The target was a PilT protein domain protein from Halobacteria, possibly a single domain of it.

Target sequence: MILDSSYLFDVMDGNPNALEIGTQLTDNGEIQWLPTPVVAEVYYGVVYTNSEEERRIVQNALMGYPRVDITEEMARTASRLLAAADREHGGDSGVETNDAYIGAVAHELEEPVLTANPDDFEALGVDTETY

Starting minibinder sequence: MKTKVEIAEEVLEELIKKFEELVKELEESDDDEDSIAYQLKKIFVKQALGQIIAIIDFLKKNN

Nothing here was measured; every structure and every outcome is a prediction.

## Round 1: Q47L and Q51R

With Q47L and Q51R in the starting binder, recognition of the target was predicted to deteriorate sharply. The binder's Q47 had hydrogen-bonded to target Q32, and its Q51 to the backbone of target E30 and Q32. Leucine has no side-chain hydrogen bonds to offer, and arginine can donate but not accept them, so losing the amides plausibly mattered. The mutant could not be placed reliably, however, leaving its contacts unknown.

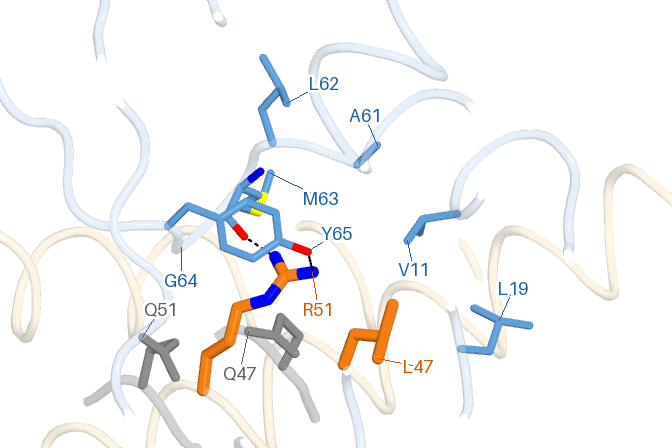
Q47L and Q51R, with old side chains in gray, new ones in orange, and target residues including A61, G64 and Y65 in blue. These views use one predicted model apiece and draw its polar contacts as dashes; only those that persist from model to model count as bonds in the text.

## Round 2: K18L and G50N

The K18L/G50N mutant was expected to bind less avidly than the current lead, still the starting design. On the binder's first helix, leucine kept lysine's contact with target M63 and removed a positive charge near target R67. On the second, N50 pressed against target T26, which glycine had only grazed, and binder A54 left target G29. Crowding at position 50 may have outweighed any relief from repulsion.

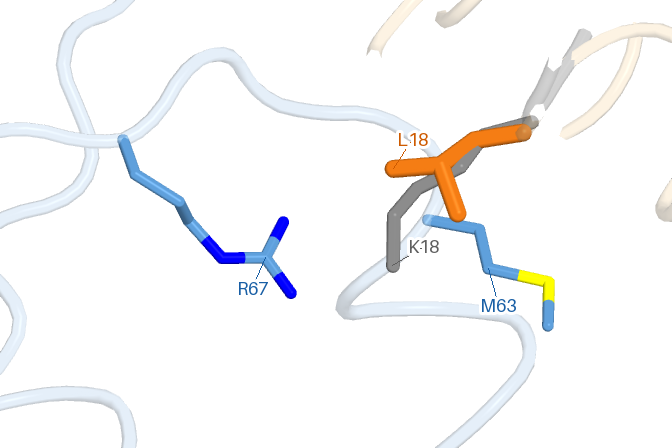
K18L beside target M63 and R67.

## Round 3: K18I and G50L

The K18I/G50L variant lost a great deal of predicted affinity. Binder I18 still touched target M63, and the new leucine leaned on target T26, but hydrogen bonds from binder E25 to target N60 and from binder Q47 to target Q32 disappeared. Bulk at position 50 was again a suspect, although the mutations' effects could not be separated.

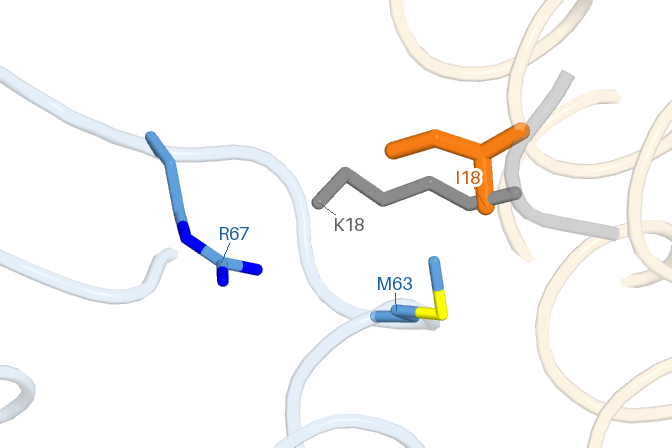
K18I beside target M63 and R67.

## Round 4: A54Y

The A54Y change seemed to hurt modelled binding badly. Alanine, on the binder's second helix, had rested against target loop residue G29. Tyrosine kept that contact and reached target T26, even hydrogen-bonding to its backbone. These added contacts did not explain the loss; perhaps a large ring was costly to fit so close to the target's backbone.

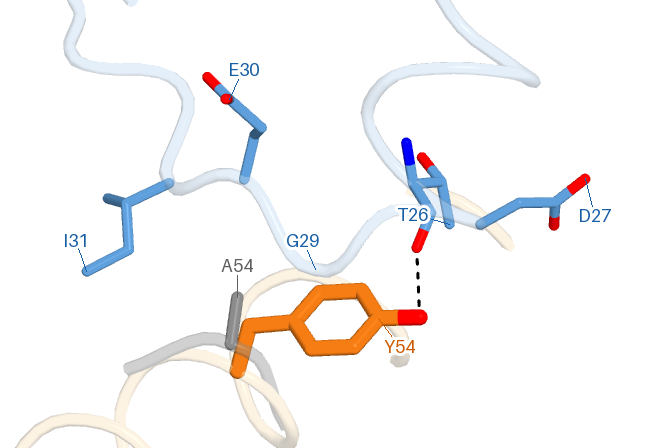
A54Y near target T26, G29 and I31.

## Round 5: M1H

With M1H, recognition was predicted to continue essentially unaltered, and the mutation was not kept. Methionine, in the binder's terminal loop, had touched target E73 and E108. Histidine contacted only the former, adding a hydrogen bond. At a presumably mobile chain end, that bond may have been worth little more than one to water.

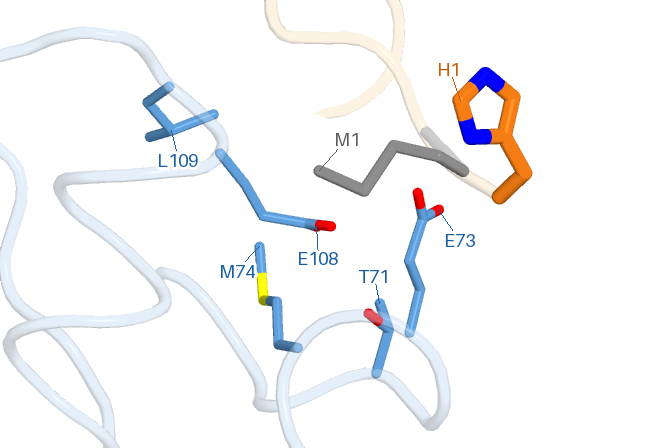
M1H near target E73, E108 and L109.

## Round 6: A54F and F58Y

The A54F/F58Y mutant was expected to bind far less avidly than the current lead. Binder F54 spread beyond target G29 onto T26 and E30, while binder Y58 lay on target I31 as phenylalanine had. Farther away, binder E25 lost its hydrogen bond to target N60. Given the result with A54Y alone, the ring at position 54 was the likelier cause.

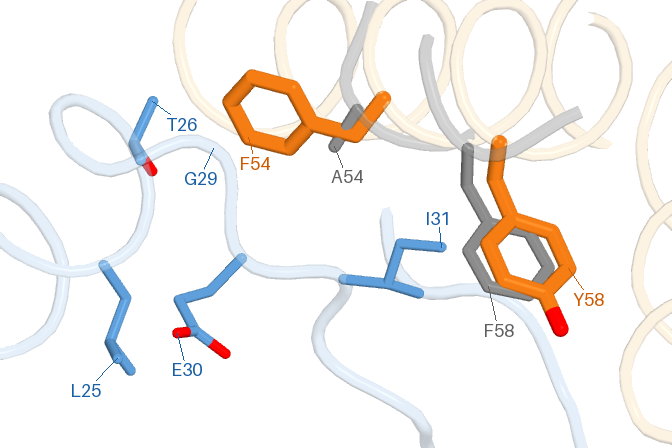
A54F and F58Y near target T26, G29, E30 and I31.

## Round 7: F44R and I55T

The F44R/I55T variant suffered a large loss of computed affinity. On the binder's second helix, F44 had covered target N60 and A61, and I55 had sat against target I31 and P66. Now the binder shifted: its R44 hydrogen-bonded to the backbone of target G29, and its T55 merely brushed target L19. The smaller, more polar threonine may have failed to hold the hydrophobic patch, though arginine could also have driven the move.

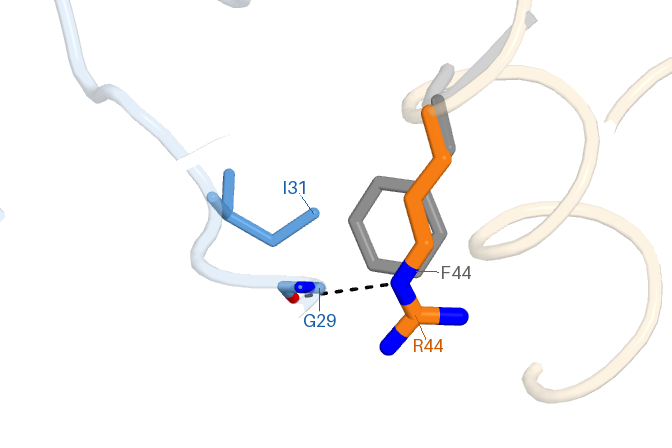
F44R near target G29 and I31, with the old binder laid onto the new pose.

## Round 8: I55Y and F58Y

Together, I55Y and F58Y seemed to hurt predicted binding severely. Both tyrosines touched target I31, but position 55 no longer reached target P66. At the binder's other end, M1 left target E73, and K4 lost its packing and backbone hydrogen bond with target L109. One reading was that tyrosine fitted poorly in isoleucine's place and unsettled the whole binder.

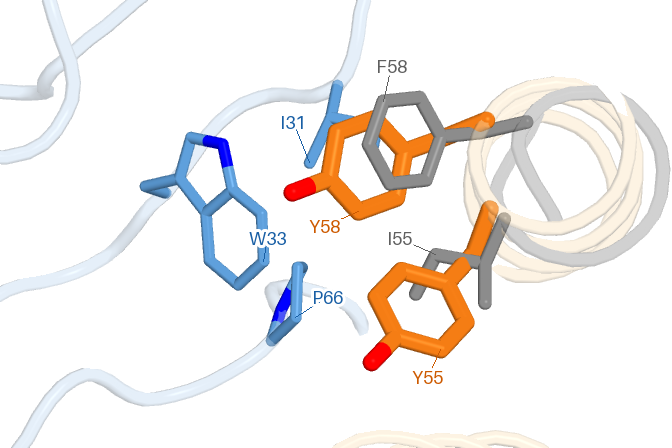
I55Y and F58Y near target I31, W33 and P66.

## Round 9: K18N

With K18N, recognition was predicted to improve, and this design became the current lead. Lysine had lain against target M63 with its charge near the likewise positive target R67. Asparagine preserved the packing, removed the charge and hydrogen-bonded to the backbone of target M63. Leucine and isoleucine had also removed the charge, albeit alongside other mutations, so the short amide's new bond looked like the distinguishing feature.

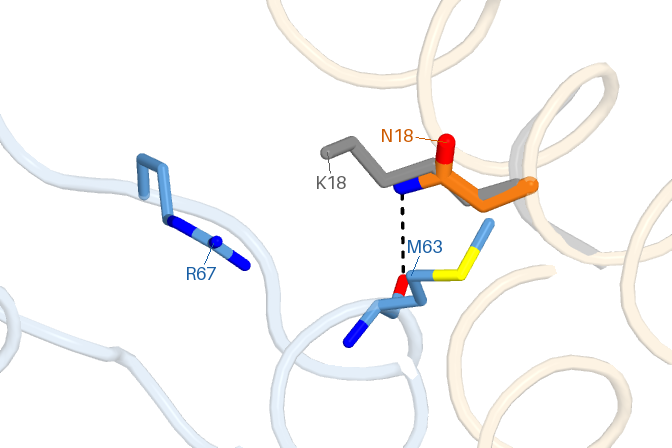
K18N beside target M63 and R67.

## Round 10: V11A and G50S

The V11A/G50S mutant was expected to bind more avidly than the current lead, and both mutations were carried forward with K18N. On the binder's first helix, alanine retained valine's contact with target P66; on the second, serine only grazed target T26, like glycine. Binder A8 now reached target W33, and binder A54 moved from target G29 to I31. A smaller residue at position 11 may have let the helices settle closer, but neither mutation was tested alone.

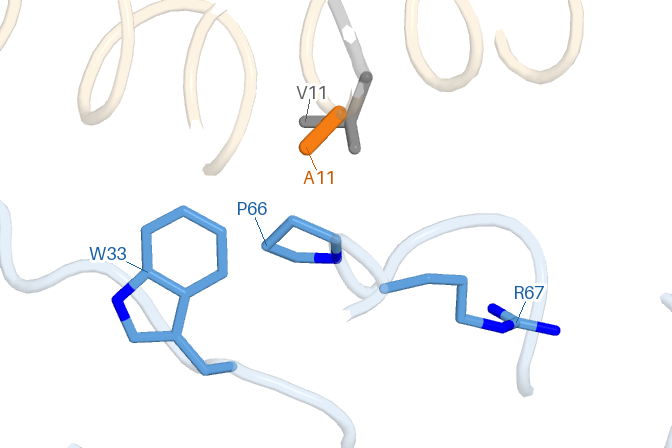
V11A near target W33, P66 and R67.

## Round 11: N18V

The N18V variant lost predicted affinity, so asparagine stayed. Valine still touched target M63 but could not hydrogen-bond to its backbone. Binder E21 also slipped off that methionine, and binder Q47 lost its bond to target Q32. Since valine and asparagine are both neutral, this suggested that asparagine had contributed more than the removal of a charge.

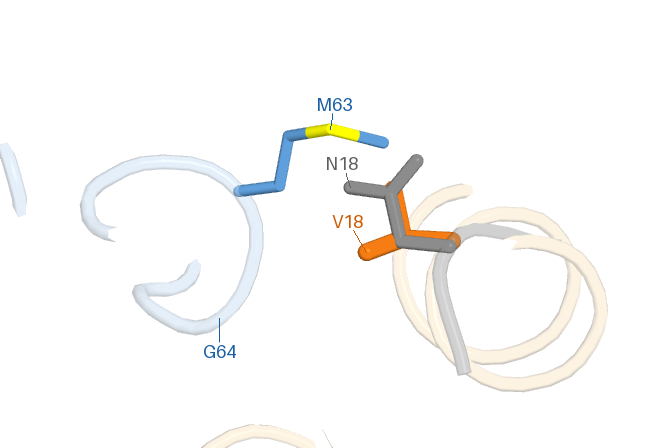
N18V beside target M63 and G64.

## Round 12: I7F and F44N

The combination of I7F and F44N seemed to do almost nothing to modelled binding and was not retained. On the binder's first helix, F7 kept isoleucine's contacts with target W33 and V68 and extended to M74 and L109. Meanwhile, binder A8 left target W33, and binder N44 scarcely reached target N60 and A61. Gains and losses may have cancelled, or each may have mattered little.

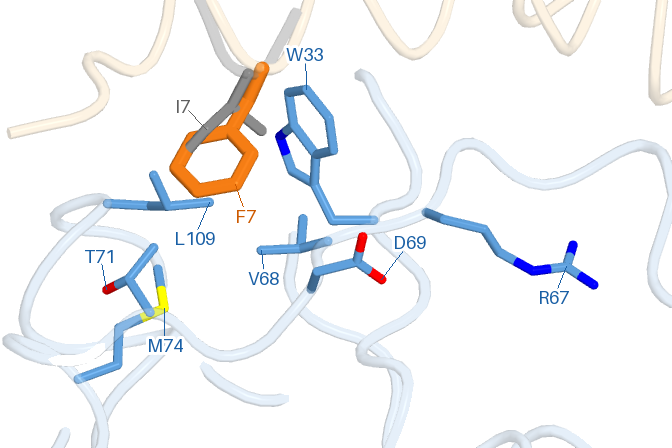
I7F among target W33, V68, M74 and L109.

## Round 13: F44W and Q51N

With F44W and Q51N, recognition was predicted to remain much the same, and the current lead stood. Tryptophan added target I57 to phenylalanine's contacts. Binder N51 gave up glutamine's packing on target I31 and Q32, but kept the bond to the Q32 backbone and exchanged the backbone of target E30 for that of G64. An amide of either length apparently could find partners here.

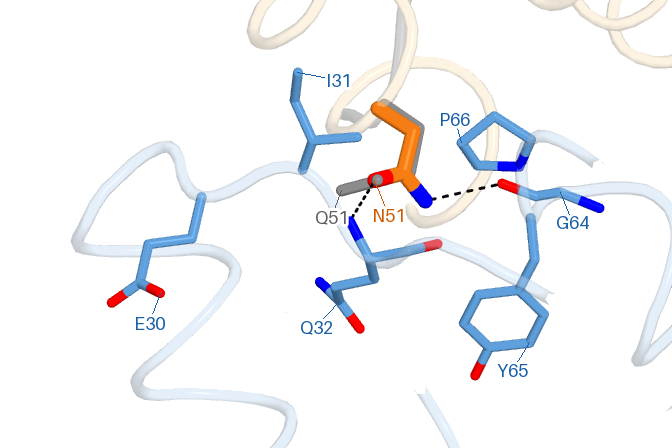
Q51N near target E30, Q32, G64 and P66.

## Round 14: F44N

The F44N mutant was expected to bind about as well as the current lead, which was kept. Replacing the ring largely removed contact with target N60 and A61, while binder A11 picked up target W33. The ring therefore looked dispensable. In hindsight, I7F had probably added little, and the loss in round 7 more likely came from introducing arginine or threonine than from removing phenylalanine.

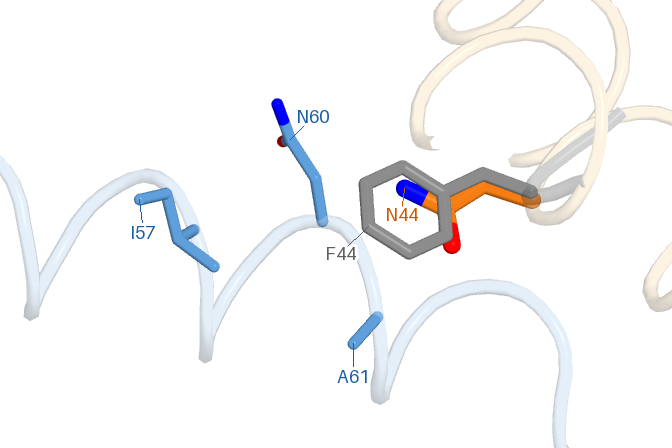
F44N near target I57, N60 and A61.

## Round 15: M1W and L22T

The M1W/L22T variant lost much of its computed affinity. Tryptophan touched target E73 as methionine had. Threonine, on the binder's first helix, kept leucine's contact with target M63 but not N60. Nearby, binder N18 and E25 lost their hydrogen bonds to target M63 and N60, respectively, and binder E21 left target M63. That clustering suggested leucine had supported its polar neighbours, although L22T was not tried alone.

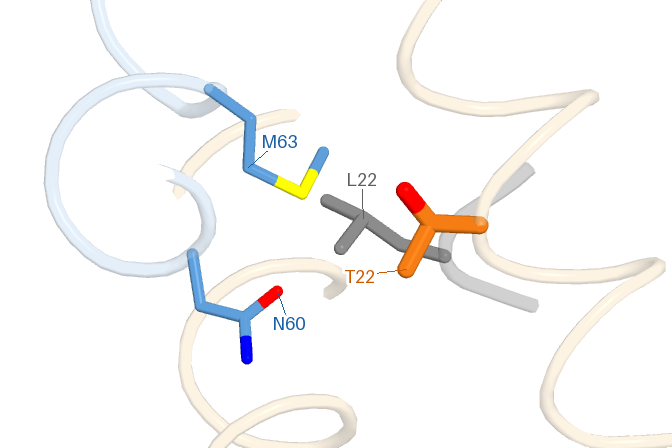
L22T beside target N60 and M63.

## Round 16: E14G

The E14G change seemed to make no real difference to predicted binding and was not adopted. Neither glutamate nor glycine, on the binder's first helix, made lasting contact with the target. Glycine tends to weaken helices, but no such cost was apparent here.

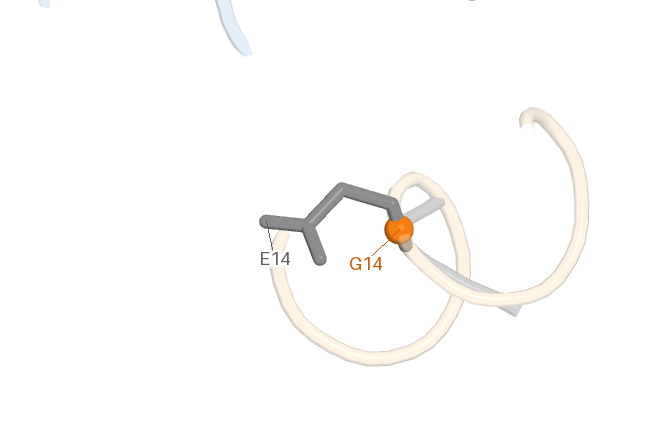
E14G, with no target residue close enough to be drawn.

## The final design and its lessons

The best design came from round 10 and carried V11A, K18N and G50S. It was predicted to bind far better than the starting design, with a confidently modelled interface.

Final sequence: MKTKVEIAEEALEELIKNFEELVKELEESDDDEDSIAYQLKKIFVKQALSQIIAIIDFLKKNN

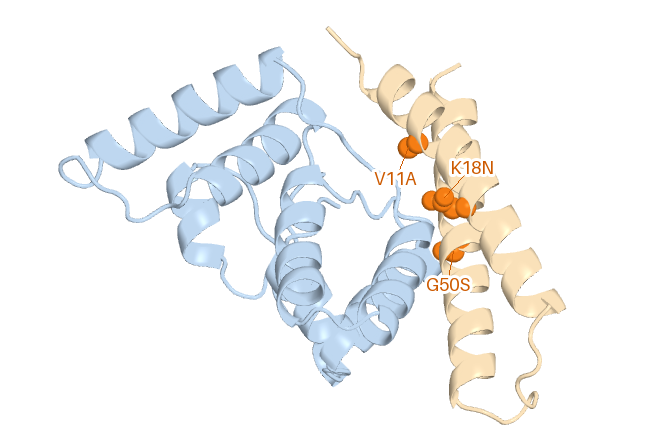
The final complex, with the target in pale blue, the binder in pale orange and side chains that differ from the start as orange spheres.

On the binder's first helix, the predictions favored a short, neutral amide at position 18 to bond with the backbone of target M63, rather than lysine or a purely hydrophobic residue. They favored keeping binder L22 against target N60 and M63, with binder E25 reaching target R56 and N60. Toward the N-terminus, binder I7, A8 and A11 covered the hydrophobic surface of target W33, V68 and P66, while binder K4, never varied, paired with target E111.

On the second helix, they favored amides at binder positions 47 and 51, facing target Q32 and nearby loop backbone, and isoleucine at 55 against target I31 and P66, with binder F58 alongside. Binder positions 1, 7, 14 and 44 each tolerated some change without a clear gain.

Designs with bulkier residues at binder position 50, rings at 54, or replacements for L22 or I55 all fared worse, though most of those mutations came in pairs. Overall, the predictions favored small side chains facing target T26 and G29, fitted hydrophobic ones over the nonpolar patches, and amides where the target's backbone offered hydrogen bonds.